A binder for this site on the molecular chaperone GroEL had to deal with a surface of mixed chemistry, where aromatic rings and small alanine side chains lie beside charged groups. Covering nonpolar atoms is generally favorable, whereas taking water away from a charge is costly unless a polar partner replaces it.

The target sequence was: MADSIHTFFSAWGMTDEAERSAAIASAMSDTGSYADPRTQDPLIGPAPIAEYVAFFATAAPGAVAEVVHDDIQHGFTRATVAFRMANGMEQFGQYFVQTDEKGQIASMIGFAGTGTPE

The starting design, a minibinder of 69 residues, was: MELTKEEFEERFIKLAAKVSKRRGLSEEEILEKFTKELKRQYDIYSGEPVPESTIKRVLKRLLKVVKKQ

Backbone model:
Amino acid sequence: MADSIHTFFSAWGMTDEAERSAAIASAMSDTGSYADPRTQDPLIGPAPIAEYVAFFATAAPGAVAEVVHDDIQHGFTRATVAFRMANGMEQFGQYFVQTDEKGQIASMIGFAGTGTPE
Amino acid sequence: MELTKEEFEERFIKLAAKVSKRRGLSEEEILEKFTKELKRQYDIYSGEPVPESTIKRVLKRLLKVVKKQ
Repeated sequence: MADSIHTFFSAWGMTDEAERSAAIASAMSDTGSYADPRTQDPLIGPAPIAEYVAFFATAAPGAVAEVVHDDIQHGFTRATVAFRMANGMEQFGQYFVQTDEKGQIASMIGFAGTGTPE
Repeated sequence: MELTKEEFEERFIKLAAKVSKRRGLSEEEILEKFTKELKRQYDIYSGEPVPESTIKRVLKRLLKVVKKQ
């Protein structure tokens, strides 16, 4: 299990801006990309990504993200992430992640839910 | 305790103003970027589309905050 992916999602629950930014910068390549259903275009680099996560924290204070499962195949990680809101609601996403030679996230793209065929 | 709409908007404006100054955004850039961002954050906050009147009010306040700083 890649430590960078856990570090990245641990940042989603951080309340201190400097701590969050440092965690994201340590987890991501300088050219790393992040996308999910809300981003429209991929975000490139730790700074824009940290800003995006900061706006999430503004809208959902007290929320945390936890990697609850992962699989690795041919250099790609499929990470299942539980987003737990302060009100007790839980939502899942699945992220496909590639890391670089340093173990930092080179690309990641997230999908809502757990992929149930229904 | 859940955030009231006023509390959410205040937090949004504070963060958006900080980002605006850090990036040196022009007024046009601020309006474009934070219209998109407010729509995104309202979806997370309430799950409902943000009213146009709310967009206008929040962005007007944001520009005032940025000018003061």

All structures and changes in binding were computed from modelled interfaces, and none was measured. In each trial a script mutated the parent sequence, meaning the best design up to that point.

Trial 1 combined p.Phe8Leu and p.Phe12Leu in the binder's first helix with p.Ile44Val in its second, and predicted affinity decreased. Phe8 had rested on target Ala59, Phe12 on target Phe55, and Ile44 on target Arg38 and Ala59. The mutant could not be placed reliably on the target. Shrinking these side chains probably loosened the nonpolar fit, although their separate effects were unresolved.

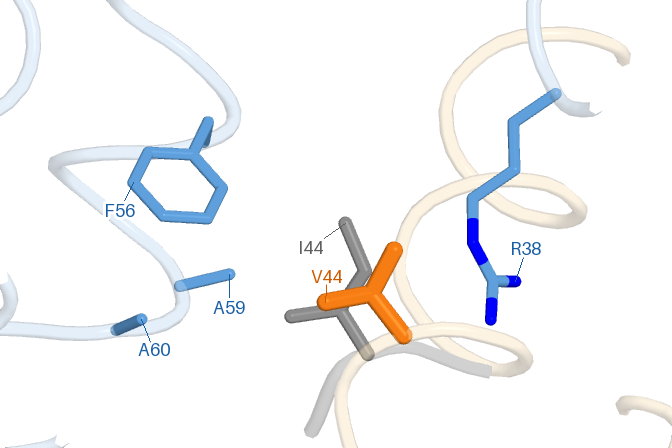
The p.Ile44Val site, with the old side chain in gray, the new one in orange, and target Arg38, Phe56, Ala59 and Ala60 in blue. Each close-up shows one of several predicted models, with close polar atoms joined by dashes; the description keeps to bonds found in a majority of the models.

In trial 2, p.Val19Ala in the first helix made predicted affinity fall steeply. The valine had lain against target Glu51 and Phe55, and with alanine no dependable binding arrangement emerged. A lone methyl group was presumably too small to fill that space.

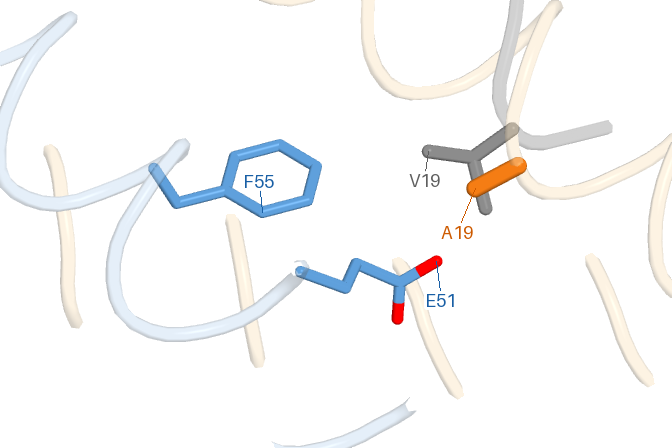
The p.Val19Ala site beside target Glu51 and Phe55.

Trial 3 introduced p.Phe12Leu, p.Leu15Thr and p.Tyr45Ile, and the design was predicted to bind far worse. Binder Phe12 and Leu15 had both covered target Phe55, with Leu15 also reaching Ala54, while Tyr45 in the second helix had only grazed target Ala59. The mutant's placement was uncertain, leaving poorer coverage of Phe55 as a plausible but unproven cause.

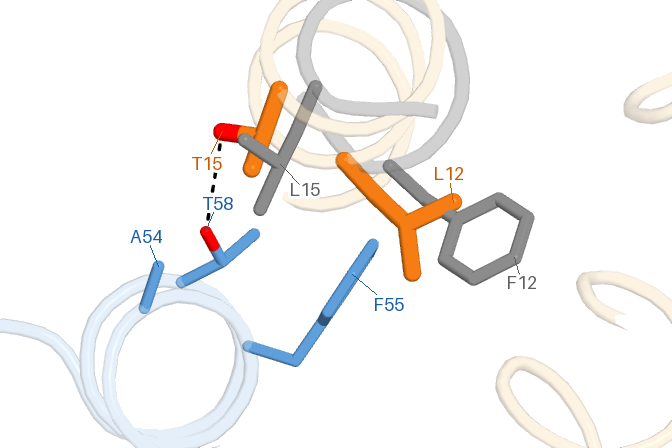
Mutations p.Leu15Thr and p.Phe12Leu with target Ala54, Phe55 and Thr58.

With p.Arg40Val in the second helix, trial 4 gave a large increase in predicted affinity. The arginine had leaned on target Arg38 and hydrogen-bonded to its backbone. Valine gave up that bond, stayed against Arg38 and also reached target Tyr52. The gain may have come from this added nonpolar contact and from relieving repulsion between neighboring positive charges. This design became the parent sequence.

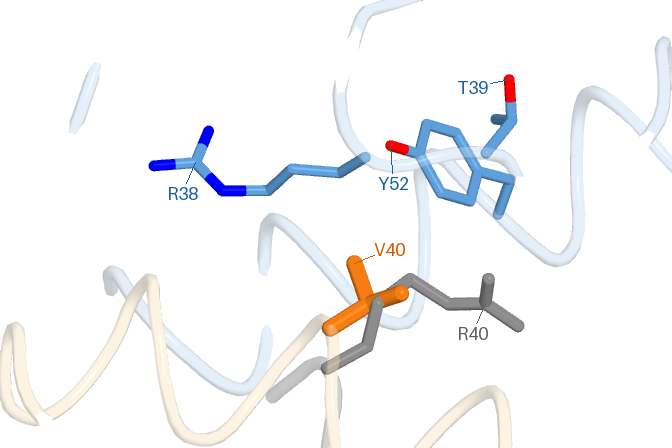
The p.Arg40Val site with target Arg38, Thr39 and Tyr52.

Trial 5 brought together p.Arg23His, p.Lys36Asn and p.Ile44Gly, and predicted affinity fell sharply. Binder Arg23 had formed a salt bridge with target Glu51, Lys36 had brushed target Gln40, and Ile44 had sat against target Arg38, Phe56 and Ala59. No convincing complex was obtained. Loss of the charge pair, loss of the isoleucine side chain and glycine's tendency to weaken helices could each have contributed.

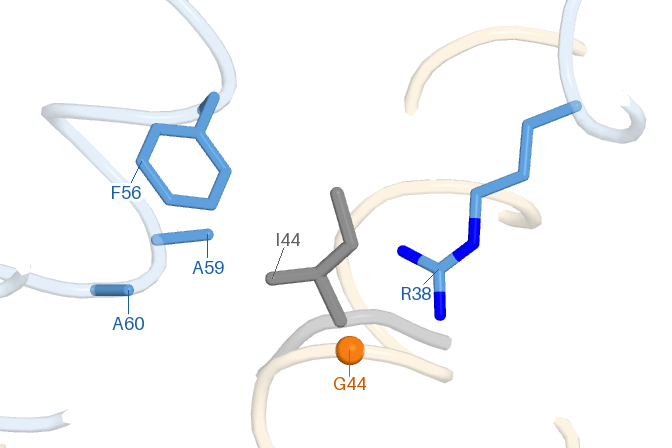
The p.Ile44Gly site among target Arg38, Phe56, Ala59 and Ala60.

The design carrying p.Leu15Gln and p.Tyr45Phe in trial 6 was predicted to bind much worse. Glutamine kept the leucine's contact with target Phe55 but not with Ala54, and phenylalanine did not maintain the tyrosine's marginal contact with target Ala59. These modest differences did not readily explain so large a decline.

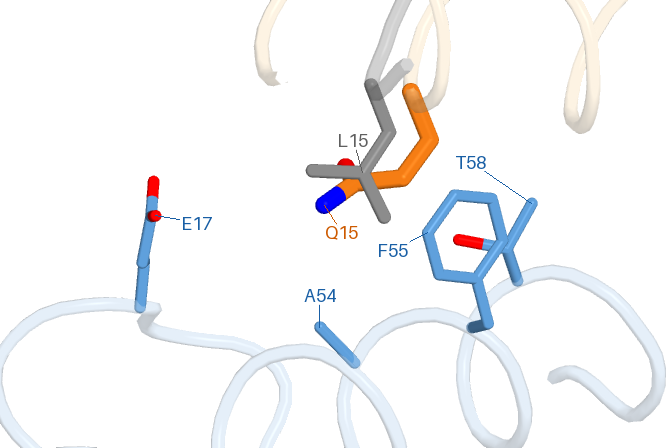
The p.Leu15Gln site with target Glu17, Ala54, Phe55 and Thr58.

Trial 7 tested p.Asp43Leu in the second helix, and predicted affinity decreased greatly. The aspartate had formed a salt bridge with target Arg38, whereas leucine found no lasting partner, and binder Val40 also lost its contact with target Tyr52. The charged end of Arg38 appeared to need an acidic neighbor here.

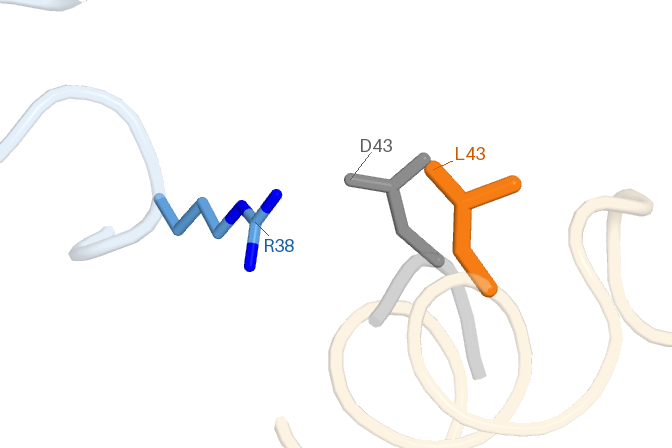
The p.Asp43Leu site with target Arg38.

After p.Gln41Ser and p.Tyr45Trp were placed in the second helix in trial 8, predicted affinity rose. The glutamine had contacted target Phe55 and Ala59 and hydrogen-bonded to the backbone of Phe56. Serine only skimmed Phe55 and Ala59, and tryptophan, like tyrosine, scarcely reached Ala59, so the local contacts did not explain the gain. Elsewhere, binder Glu2 acquired packing and a hydrogen bond with target Asn87, and binder Arg11 met target Pro61, suggesting that the binder had settled differently. Both mutations were carried forward, with neither credited alone.

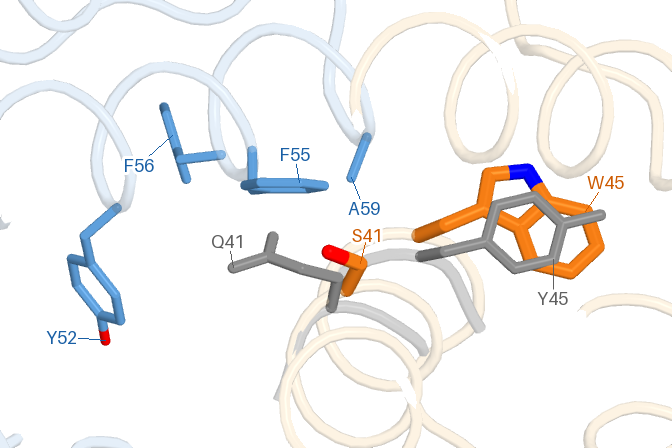
Mutations p.Gln41Ser and p.Tyr45Trp with target Tyr52, Phe55, Phe56 and Ala59.

Trial 9 combined p.Leu3Ile, p.Phe12Trp and p.Glu37Gln, leaving predicted affinity essentially unchanged. Position 3, in the binder's N-terminal loop, still touched target Pro61, and positions 12 and 37 still met target Phe55. Binder Arg22 gained a salt bridge with target Glu51 and Trp45 settled onto target Ala59, perhaps offsetting the separation of binder Arg11 from target Thr58 and Pro61. The parent sequence was retained.

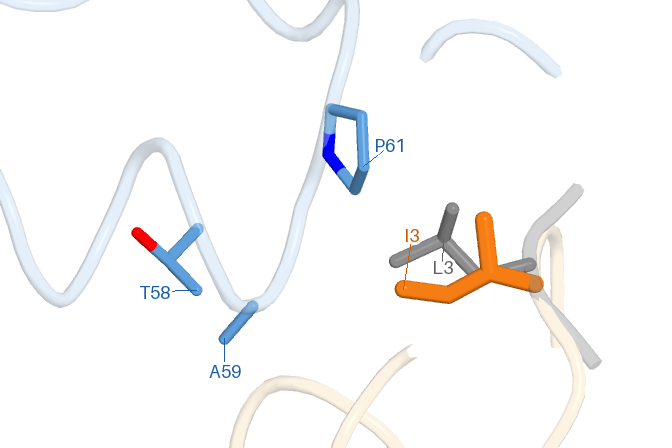
The p.Leu3Ile site with target Thr58, Ala59 and Pro61.

In trial 10, p.Ile44Leu gave a design predicted to bind worse. Leucine kept target Phe56 and Ala59 but exchanged Arg38 for Ala60. Binder Glu2 and Arg11 lost target Asn87 and Pro61, respectively, although binder Arg22 paired with target Glu51. Because leucine and isoleucine are isomers, the result suggested that side-chain shape mattered here.

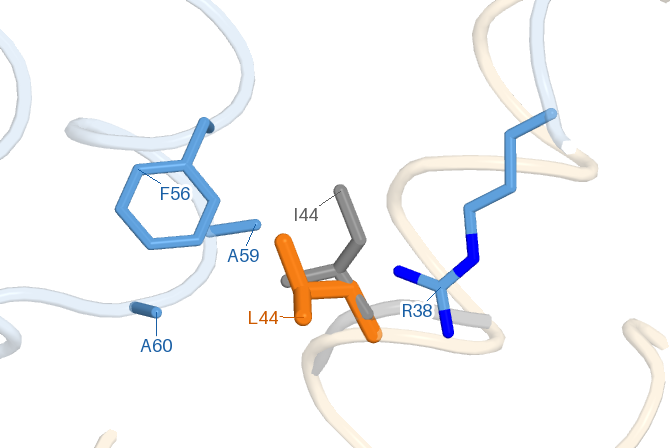
The p.Ile44Leu site with target Arg38, Phe56, Ala59 and Ala60.

Trial 11 paired p.Glu2Arg in the loop with p.Phe34Leu in the second helix, and predicted affinity held about level. Arginine lost the glutamate's hold on target Asn87, and leucine only brushed target Phe55, which phenylalanine had covered. Binder Arg11 left target Thr58 and Pro61, while binder Arg22 replaced Lys33 as a partner of target Glu51. The lost contacts seemed dispensable or compensated in this combination, which was not kept.

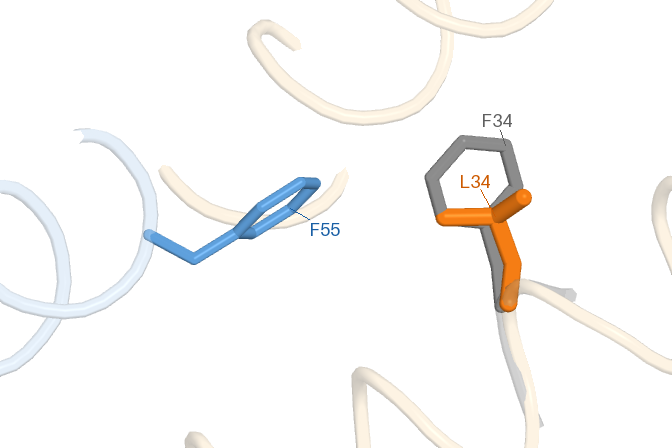
The p.Phe34Leu site with target Phe55.

When trial 12 applied p.Leu15Gln alone, predicted affinity showed no clear change. Glutamine again kept target Phe55 and lost Ala54, while binder Arg22 gained a salt bridge with target Glu51. The decline in trial 6 may therefore have involved p.Tyr45Phe or the earlier sequence background. The mutation was not adopted.

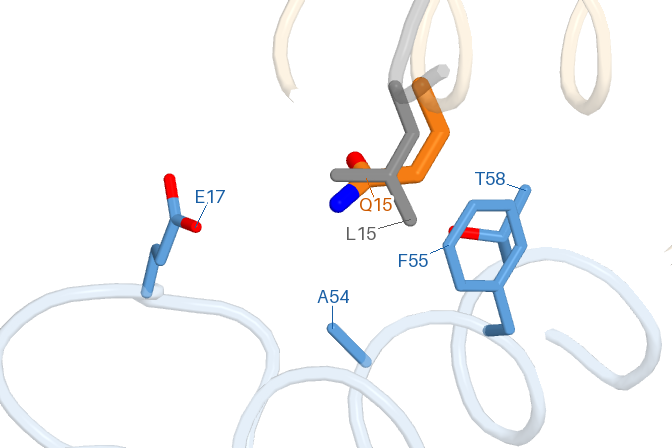
Mutation p.Leu15Gln near target Glu17, Ala54, Phe55 and Thr58.

Trial 13 placed p.Lys33Tyr in the second helix, and the design was predicted to bind about as well as the parent sequence, which was retained. The lysine's salt bridge with target Glu51 gave way to a glancing contact, and binder Glu2 lost its packing against target Asn87. Binder Arg22 picked up Glu51, possibly standing in for the missing charge.

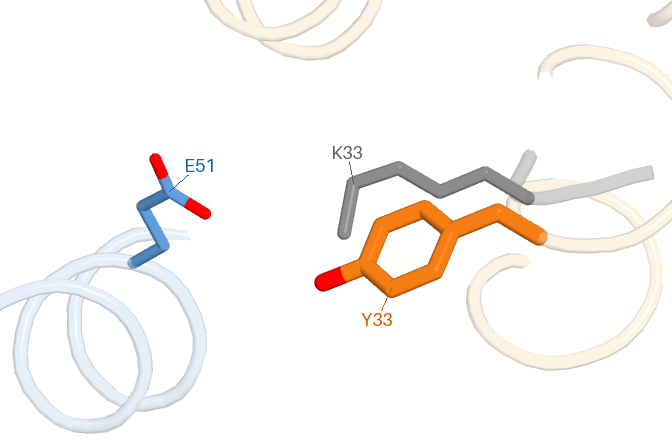
The p.Lys33Tyr site with target Glu51.

With p.Glu2Val, p.Leu3Ile and p.Glu37Gln in trial 14, predicted affinity increased. Valine gave up the hydrogen bond to target Asn87 but lay against both Ala86 and Asn87. Binder Ile3 and Gln37 preserved the contacts with target Pro61 and Phe55, respectively. Broader packing at position 2 was a plausible explanation, but no variant isolated it. All three mutations entered the parent sequence.

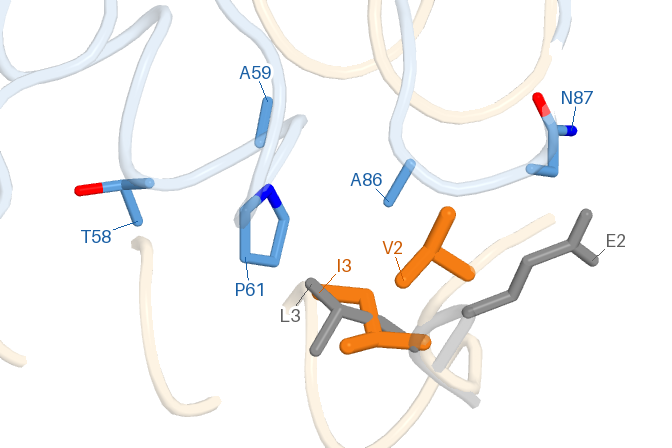
Mutations p.Glu2Val and p.Leu3Ile with target Pro61, Ala86 and Asn87.

Trial 15 made the single mutation p.Leu15Met, and predicted affinity stayed much the same. Methionine kept target Ala54 and Phe55 but lost the contact that leucine now made with Thr58, while binder Val19 regained target Phe55. A flexible nonpolar chain seemed an adequate substitute, but it was not carried forward.

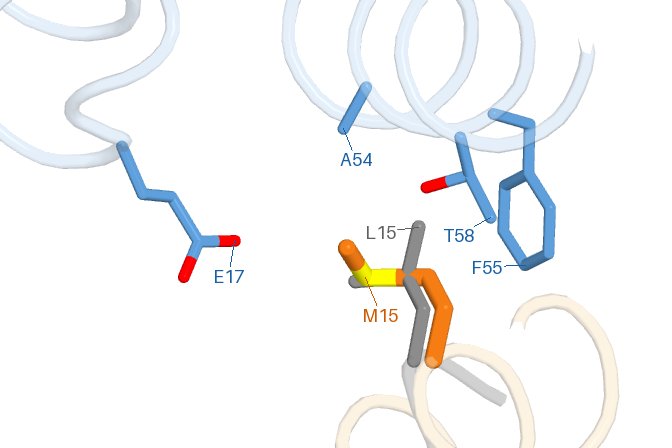
The p.Leu15Met site with target Glu17, Ala54, Phe55 and Thr58.

Combining p.Phe8Tyr with p.Ile44Leu in trial 16 caused a large fall in predicted affinity. Tyrosine remained on target Ala59, while leucine again lost target Arg38. Binder Trp45 gained packing on Ala59, but Val2 lost target Asn87, Val40 lost target Tyr52, and Arg11 lost its hydrogen bond to the backbone of target Thr58. The result agreed with a preference for isoleucine at position 44, although the added hydroxyl at position 8 may also have contributed.

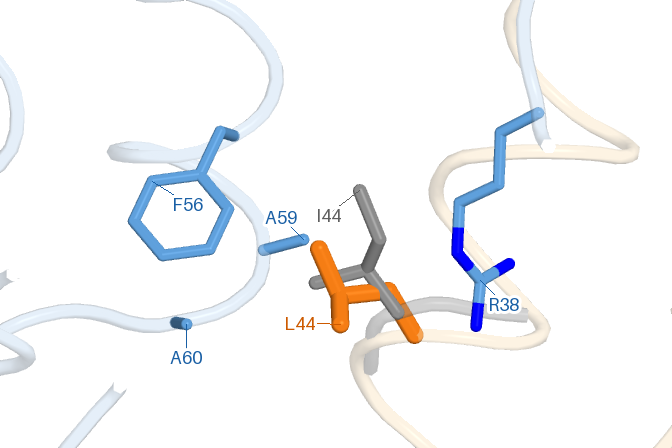
Mutation p.Ile44Leu near target Arg38, Phe56, Ala59 and Ala60.

In trial 17, p.Val19His decreased predicted affinity. Histidine lay against target Glu51 just as valine had, so the contacts offered no explanation. Together with the alanine result, this suggested that a compact, branched, nonpolar side chain suited the position.

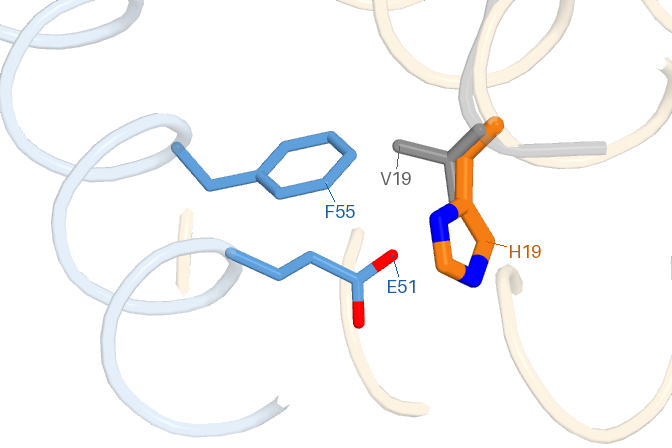
The p.Val19His site with target Glu51 and Phe55.

The best design overall came from trial 14 and was predicted to bind far better than the starting design. It carried p.Glu2Val, p.Leu3Ile, p.Glu37Gln, p.Arg40Val, p.Gln41Ser and p.Tyr45Trp, and its interface was modelled with confidence.

Its sequence was: MVITKEEFEERFIKLAAKVSKRRGLSEEEILEKFTKQLKVSYDIWSGEPVPESTIKRVLKRLLKVVKKQ

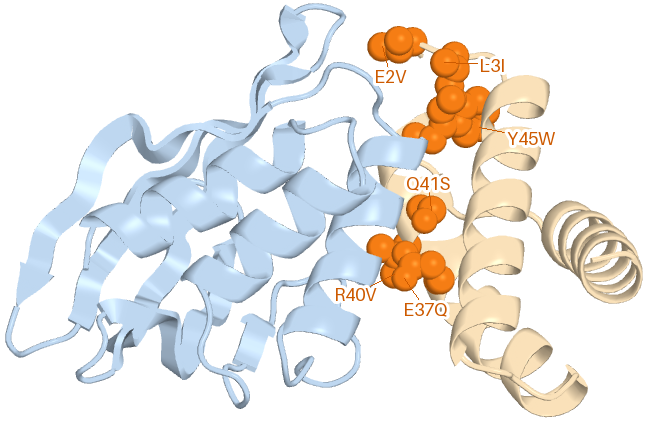
The whole final complex, with the target in pale blue, the binder in pale orange and side chains that differ from the start as orange spheres.

Taken together, the predictions favored a nonpolar binder face over target Phe55 and Ala59, bordered by complementary charges. Binder Phe12, Leu15, Ala16, Phe34 and Gln37 surrounded Phe55, while Phe8 and Ile44 covered Ala59. At the border, binder Lys18 and Arg22 paired with target Glu17, and Arg23 and Lys33 with target Glu51. The clearest preferences lay around target Arg38, where the binder did best with valine rather than arginine at 40, an acidic side chain at 43 and isoleucine at 44. Valine was also preferred at 19. Ser41 with Trp45, and Val2 with Ile3 and Gln37, were favored only as groups, while positions 15, 33 and 34 tolerated some substitutions. The predictions argued against setting a positive charge beside target Arg38, removing its acidic partner, changing the branching at binder position 44, placing alanine or histidine at 19, or shrinking several central nonpolar side chains at once.